# Editing a nanobody against an archaeal thioredoxin family protein

The target, a thioredoxin family protein from a Thermoplasmata archaeon (possibly one domain of it): MEKWGAEAFQGNRLDRPGDWGICFLADWCPFCRAYVRVFKKLDGAAPFPLAIADVTDLDSPLWDSFHIDVVPTLVAFRDGKAIWRKDGERMVGLTARDLDELRKALAR

The starting binder, a 116-residue nanobody: QVQLVESGGGLVRTGGSLRLSCAASGSGSDIGRAKWYRQAPGLQREWIATIFSNDYVYYASSVEGRFTGSRENEETVYLYLNNLEPEDTAVYYCEVYIRGLNRKYWGQGTQVTVSS

In silico complex, binder last:
Amino acid sequence: MEKWGAEAFQGNRLDRPGDWGICFLADWCPFCRAYVRVFKKLDGAAPFPLAIADVTDLDSPLWDSFHIDVVPTLVAFRDGKAIWRKDGERMVGLTARDLDELRKALAR
Amino acid sequence: QVQLVESGGGLVRTGGSLRLSCAASGSGSDIGRAKWYRQAPGLQREWIATIFSNDYVYYASSVEGRFTGSRENEETVYLYLNNLEPEDTAVYYCEVYIRGLNRKYWGQGTQVTVSS
Repeated sequence: MEKWGAEAFQGNRLDRPGDWGICFLADWCPFCRAYVRVFKKLDGAAPFPLAIADVTDLDSPLWDSFHIDVVPTLVAFRDGKAIWRKDGERMVGLTARDLDELRKALAR
Repeated sequence: QVQLVESGGGLVRTGGSLRLSCAASGSGSDIGRAKWYRQAPGLQREWIATIFSNDYVYYASSVEGRFTGSRENEETVYLYLNNLEPEDTAVYYCEVYIRGLNRKYWGQGTQVTVSS
């Protein structure tokens, strides 16, 4: 599973064609550390590739470009455009169900 | 138009405590993430804490264990300053990201002065 910084993006767009499930994660966040294990286990099970957008650096432009107010945050991209998004929930973060919802968004 | 007001600063003795407040007012005030910074005389602005929309708080190592950030509601966040030392003397600022507006807003700051 690839881990990308701001260089993989142009503003609020992914600089890659096709369908992608991308999770914005920071190393210092306990909810991210918990979710990354779930997210990596689901790699290869989805009909589209998965990647991590690394926002460990609080000065990363991705915080502003995607208006990230919480991590982890899961985003579905189609041909560079974000078409679905789930922000991590209080006390929970993200779960495997959130990837199912992303898959459904990309099936449309 | 959104306005930010920091308050709660003042003069305290070493070992004292203060509660700083950052309140957003105006149409569409719904704080997403909030950052606290401080600037001591002659120094660069220092990031000290970020309060995320899920109420998680990430601290700079210089203040972890002594300062506590929290969210009161969608419009107001706090920074509790405990065990204050003279080195904590600074103007404290908040920067907030308002959901729905996708814009950052800044306050004018509140002075904290810690005497020996």

The site on the target comprised Pro30, Phe31, Trp63 and Asp64 in helices, and Trp28, Cys29, Leu58, His67, Ile68, Asp69, Val70, Val71 and Arg90 in loops. The nanobody met it with its three binding loops, CDR1 to CDR3, and framework residue Trp47. Numbering is sequential along each chain and follows no antibody scheme.

Every structure and outcome here was computed, and none was measured. Each design was made from the best design so far and compared with it.

## Design 1: tryptophan in place of Phe52, phenylalanine in place of Tyr97

With these edits in CDR2 and CDR3, the binder was far less likely to bind, by the model. Phe52 had rested against the target's Trp28, Trp63 and Val70, while Tyr97 only grazed its Asp64, His67 and Asp69. The variant could not be placed reliably. Tryptophan may have been too bulky, but the two edits could not be judged separately.

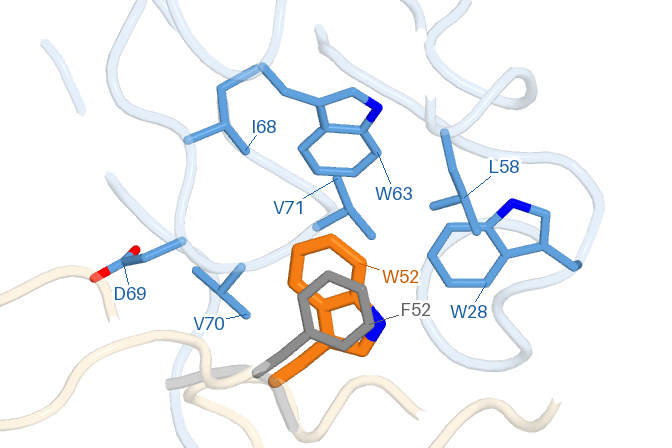
Tryptophan in place of Phe52 near the target's Trp28, Trp63 and Val70, with the old side chain gray, the new one orange and target residues blue. Here and below, any dashes link polar atoms that lie close in one sampled model; the description keeps to bonds found in a majority of the models.

## Design 2: histidine in place of Phe52

The predicted effect was strongly negative. Phenylalanine's contacts with the target's two tryptophans and Val70 gave way to an uncertain binding position. Histidine is also aromatic but much more polar, which probably suited this hydrophobic patch poorly.

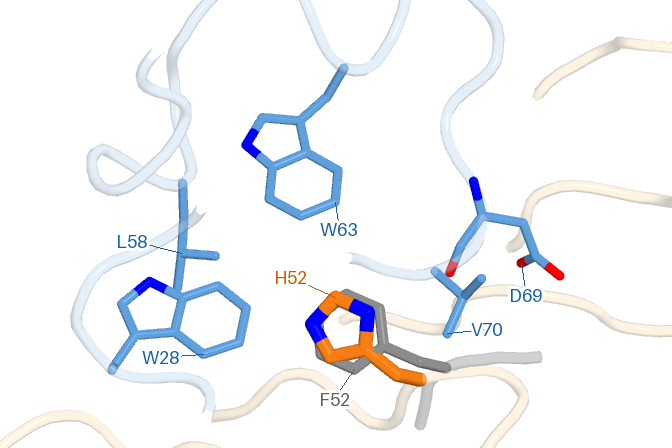
Histidine in place of Phe52, with the target's Trp28, Trp63 and Val70.

## Design 3: leucine in place of Phe52, glycine in place of Ser53

This CDR2 pair came out ahead in the prediction and was carried forward. Leu52 still lay against the target's Trp28 and Trp63, though no longer Val70. Gly53 kept the backbone-to-backbone hydrogen bond to the target's Asp69 while giving up serine's other contacts there. The salt bridge to Asp69 passed from the binder's Arg33 to its Arg99. Smaller residues may have let the loop settle better, though neither edit could be credited alone.

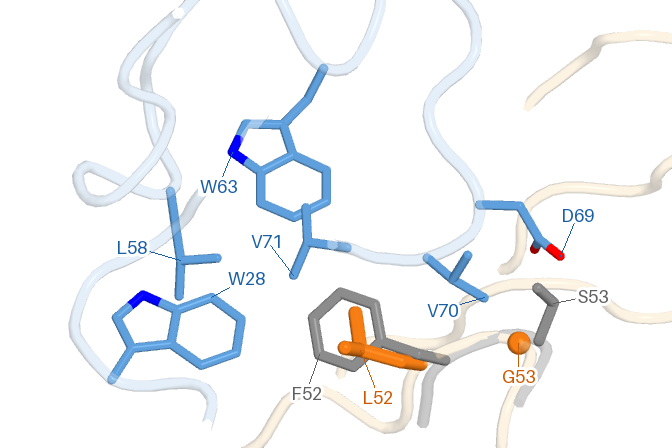
Leucine in place of Phe52 and glycine in place of Ser53, with the target's Trp28, Trp63 and Asp69.

## Design 4: serine in place of Tyr58

Serine was computed to be very unfavorable. In CDR2, the binder's Tyr58 had spanned the target's Trp28 and Leu58, whereas serine reached only Trp28. A new hydrogen bond from the binder's Lys35 to the target's Leu58 backbone apparently could not make up for the missing ring.

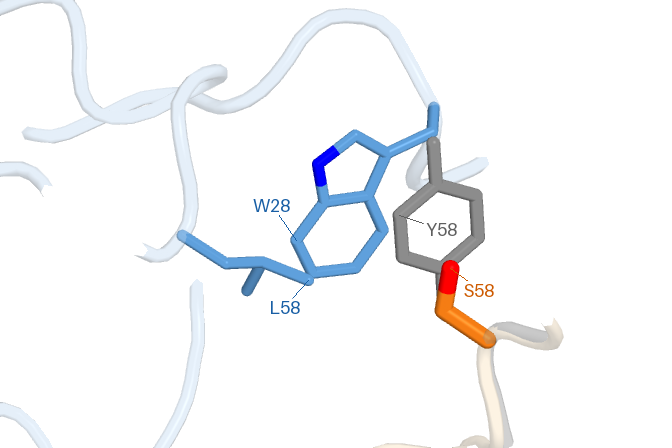
Serine in place of the binder's Tyr58, with the target's Trp28 and Leu58.

## Design 5: asparagine in place of Tyr58

This design fell far behind in the prediction. Asparagine also kept the target's Trp28 and lost its Leu58, suggesting that a short polar side chain covered too little of this nonpolar surface.

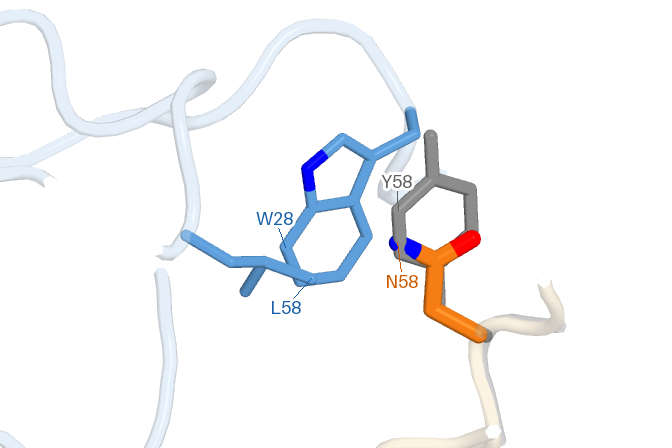
Asparagine in place of the binder's Tyr58, with the target's Trp28 and Leu58.

## Design 6: phenylalanine in place of Tyr58

The model rated this design much less likely to bind. Yet phenylalanine touched the target's Trp28 and Leu58, just as tyrosine had. Elsewhere, the binder's Arg33 gained a hydrogen bond to the target's Trp63 backbone, and its Asn54 lost contact with the target's Arg90. Tyrosine's hydroxyl seemed to matter, but the contacts did not show why.

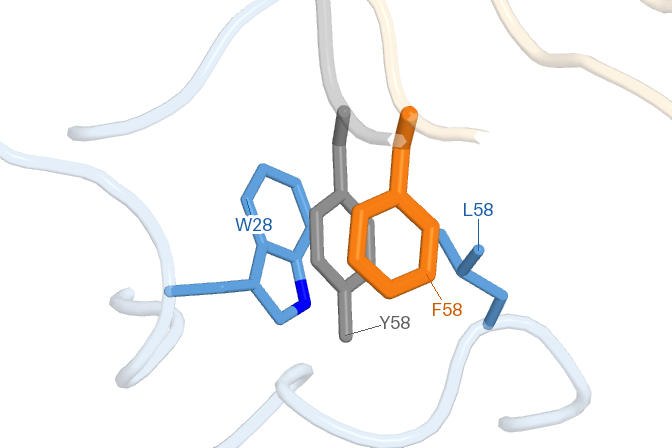
Phenylalanine in place of the binder's Tyr58, with the target's Trp28 and Leu58.

## Design 7: serine in place of Gly32, aspartate in place of Tyr97

Together, these edits had a large negative predicted effect. Gly32 in CDR1 had skimmed the target's Asp69, and Tyr97 had leaned on its His67. No dependable complex emerged afterward. An aspartate near the target's Asp64 and Asp69 could have been repelled, or serine could have crowded the loop.

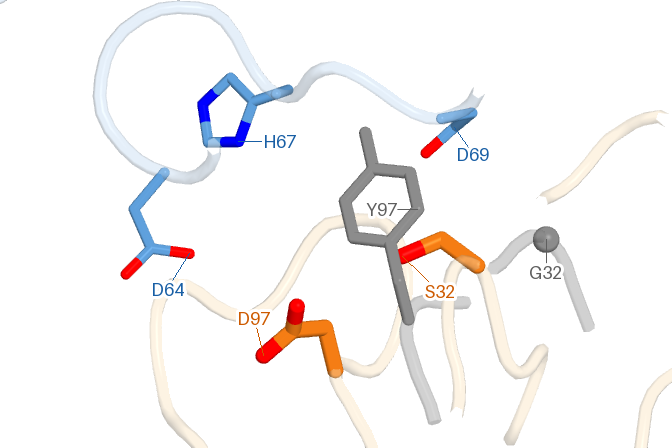
Aspartate in place of Tyr97 and serine in place of Gly32, with the target's Asp64, His67 and Asp69.

## Design 8: tryptophan in place of Arg33

This CDR1 edit was computed to be highly unfavorable. Arg33 had lain along the target's Trp63, formed a salt bridge with Asp64 and hydrogen-bonded to the Ile68 backbone, while its own backbone bonded to Asp69. With tryptophan, the model found no trustworthy arrangement. A rigid, neutral ring presumably could not replace arginine's reach and charge.

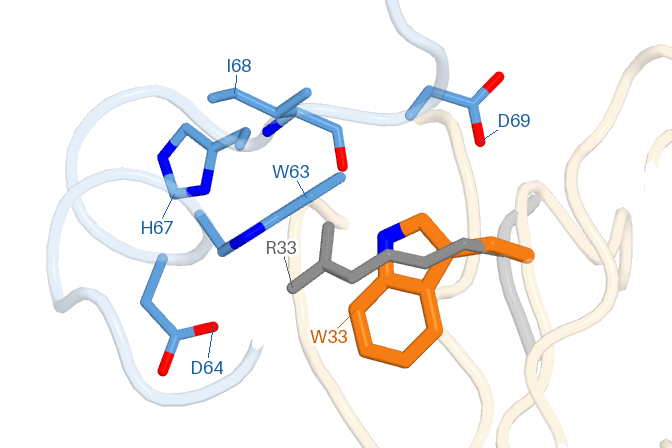
Tryptophan in place of Arg33, laid onto the earlier design's pose, with the target's Trp63, Asp64, Ile68 and Asp69.

## Design 9: serine in place of Asn102

The design came out behind in the prediction. Both asparagine and serine at this CDR3 position touched the target's His67, so the contacts offered no clear explanation.

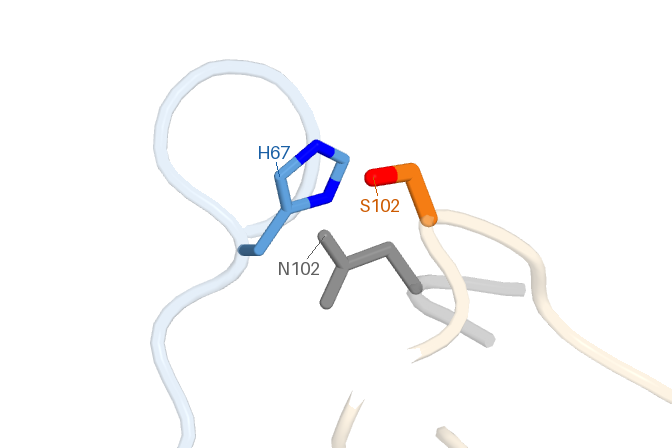
Serine in place of Asn102, with the target's His67.

## Design 10: proline in place of Asp55

By the model, proline made binding far less likely. Asp55 in CDR2 had formed a salt bridge with the target's Arg90, and the variant's placement was uncertain. Proline removes the charge and restricts the backbone, and either change could have been responsible.

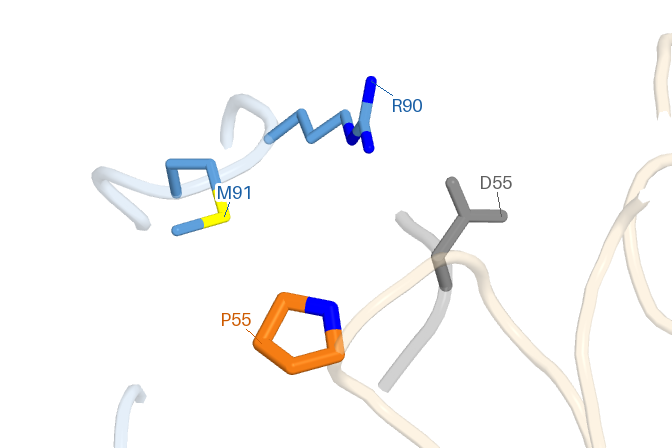
Proline in place of Asp55, laid onto the earlier design's pose, with the target's Arg90 and Met91.

## Design 11: valine in place of Thr50

The predicted effect was positive, and this became the best design so far. Thr50 in CDR2 had only brushed the target's Leu58, whereas valine sat against it. Valine has nearly threonine's shape, with a methyl replacing the hydroxyl, so it probably offered the leucine a better hydrophobic partner without added bulk.

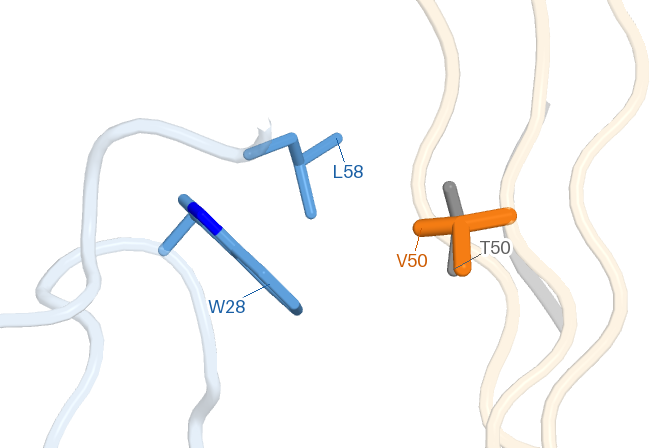
Valine in place of Thr50, with the target's Trp28 and Leu58.

## Design 12: methionine in place of Asn54

Methionine was computed to be unfavorable. It kept this CDR2 position's contacts with the target's Val70 and Arg90 and reached Phe31 as well. The contacts did not explain the decline, a reminder that touching more of a target need not improve a design.

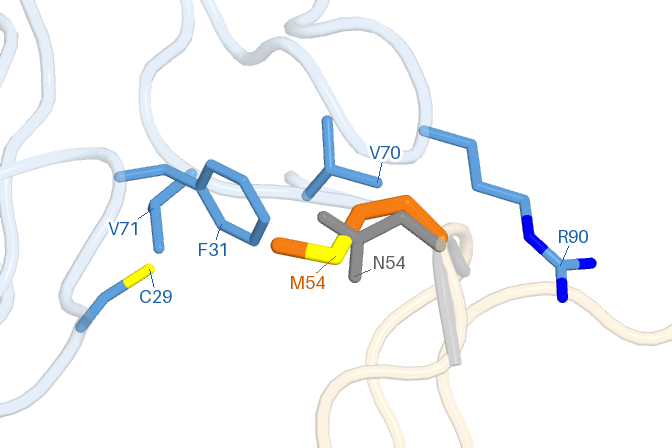
Methionine in place of Asn54, with the target's Phe31, Val70 and Arg90.

## Design 13: isoleucine in place of Tyr58

The prediction put this design behind the best design so far. Isoleucine met the target's Trp28 but lost its Leu58. Alongside the phenylalanine result, this suggested that hydrophobicity alone was insufficient, and that tyrosine's full length and hydroxyl suited the position.

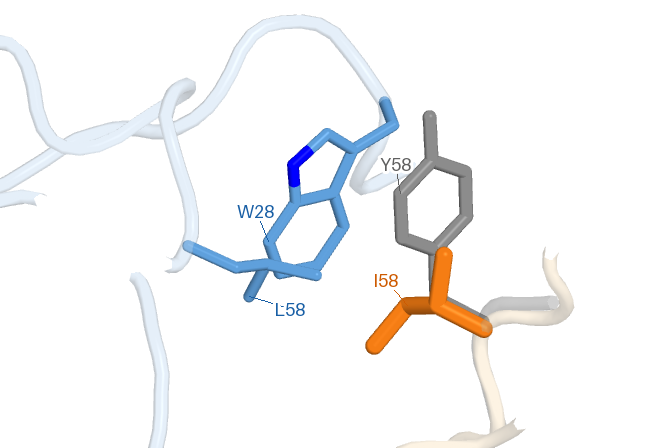
Isoleucine in place of the binder's Tyr58, with the target's Trp28 and Leu58.

## Design 14: leucine in place of Lys104

This CDR3 edit left the binder less likely to bind, by the model. Lysine had lain against the target's Asp64 and formed a salt bridge with it, while leucine hardly reached it. Losing the charge pair was the likely cost.

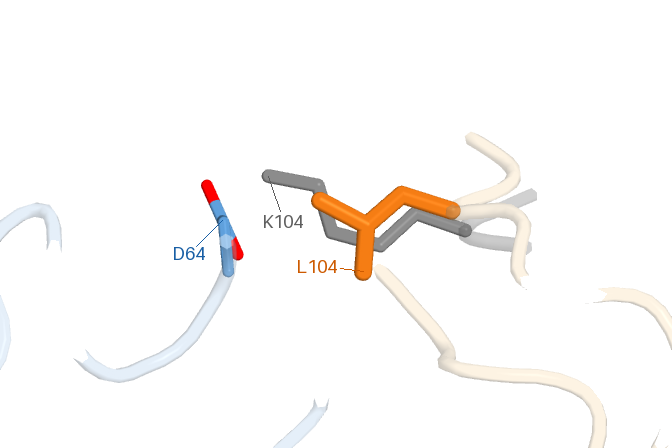
Leucine in place of Lys104, with the target's Asp64.

## Design 15: serine in place of Arg33

Here the predicted effect was sharply negative. Serine preserved hydrogen bonds to the target's Ile68 and Asp69 but lost the Trp63 contact and the Asp64 salt bridge. As with tryptophan, the result pointed to a need for arginine's long, positively charged side chain.

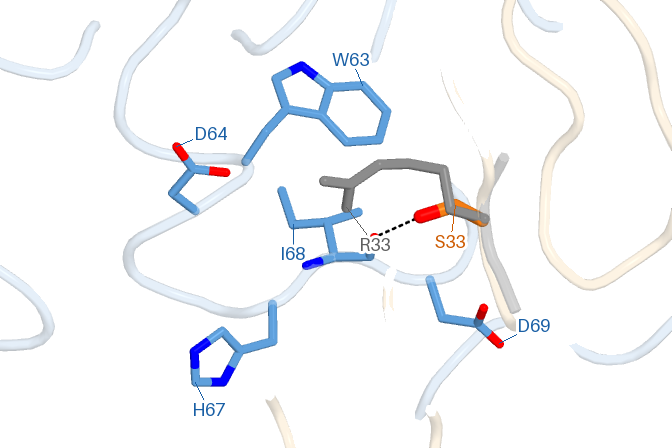
Serine in place of Arg33, with the target's Trp63, Asp64, Ile68 and Asp69.

## Design 16: proline in place of Gly53, glutamate in place of Asp55

The pair came out far behind in the prediction. Proline, which has no backbone NH, touched the target's Asp69 without glycine's hydrogen bond. Glutamate lost the salt bridge to the target's Arg90 and found no stable partner. The binder also shifted: its Arg33 traded hydrogen bonds with the target's Ile68 and Asp69 for contact with Leu58, and its Trp47 moved from the target's Leu58 to Trp28. Either edit could have started the slip.

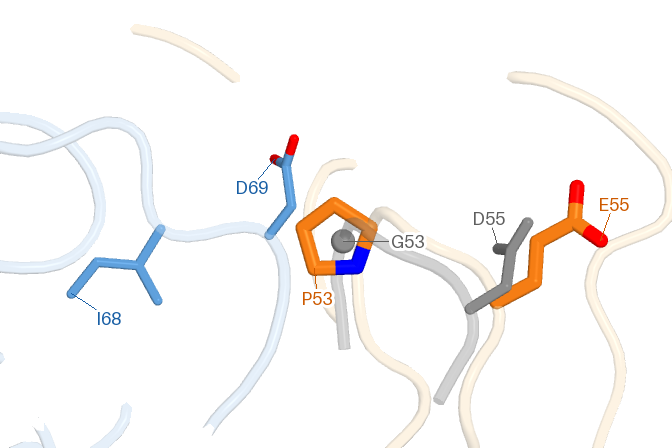
Proline in place of Gly53 and glutamate in place of Asp55, with the old binder laid onto the new pose beside the target's Ile68 and Asp69.

## Design 17: leucine in place of Tyr97

Leucine was computed to be favorable and was kept. Tyrosine had touched the target's His67 and hydrogen-bonded to its Asp64 backbone. Leucine gave up that bond, retained His67 and added contact with Asp69. A compact nonpolar side chain may have fitted this loop more closely.

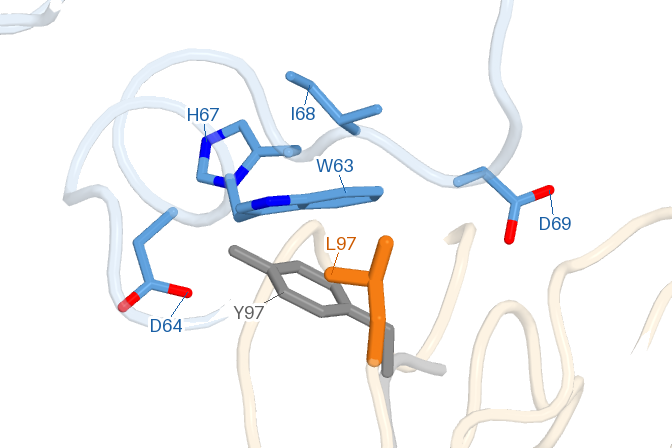
Leucine in place of Tyr97, with the target's Asp64, His67 and Asp69.

## Design 18: threonine in place of Gly32

The model judged this design far less likely to bind. Where glycine had only skimmed the target's Asp69, threonine pressed against it and formed a hydrogen bond. However, Asp69 lost its backbone hydrogen bond from the binder's Arg33, its contact with Leu97 and its salt bridge with Arg99. The added side chain seemed to displace a more valuable network.

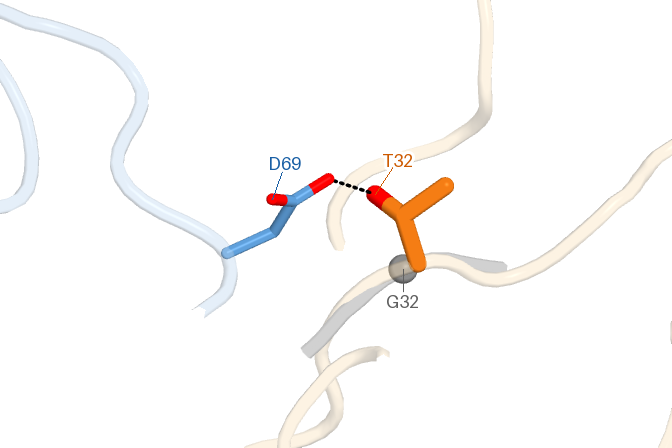
Threonine in place of Gly32, with the target's Asp69.

## The final design

Design 17 was the best overall: QVQLVESGGGLVRTGGSLRLSCAASGSGSDIGRAKWYRQAPGLQREWIAVILGNDYVYYASSVEGRFTGSRENEETVYLYLNNLEPEDTAVYYCEVLIRGLNRKYWGQGTQVTVSS

It carried valine in place of Thr50, leucine in place of Phe52, glycine in place of Ser53 and leucine in place of Tyr97. It came out far ahead of the starting binder in the prediction, with a confidently modelled interface.

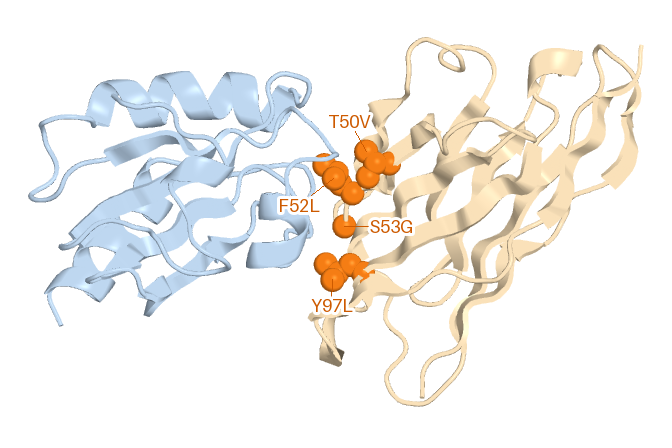
The final complex, with the target pale blue, the binder pale orange and the side chains that differ from the start as orange spheres.

## What this target wants from a binder

On the hydrophobic patch formed by the target's Trp28, Leu58 and Trp63, the predictions favored modest aliphatic side chains at binder positions 50 and 52, the latter tested only alongside Gly53. They preferred tyrosine at binder position 58 to every replacement tried. The binder's Trp47 and Tyr56 also covered this area but were never edited.

Along the target's acidic stretch from Asp64 to Asp69, the predictions favored positive charge at the binder's Arg33 and Lys104, both paired with Asp64, while the untested Arg99 paired with Asp69. They also favored the binder's Leu97 and Asn102 against the target's His67, and glycines at binder positions 32 and 53 beside Asp69. At the target's Arg90, they favored keeping the binder's Asn54 and negatively charged Asp55.

The predictions argued against replacing those charged residues, putting a polar ring at binder position 52, introducing proline at the CDR2 positions tried, or gaining a new contact at the expense of the network around the target's Asp69.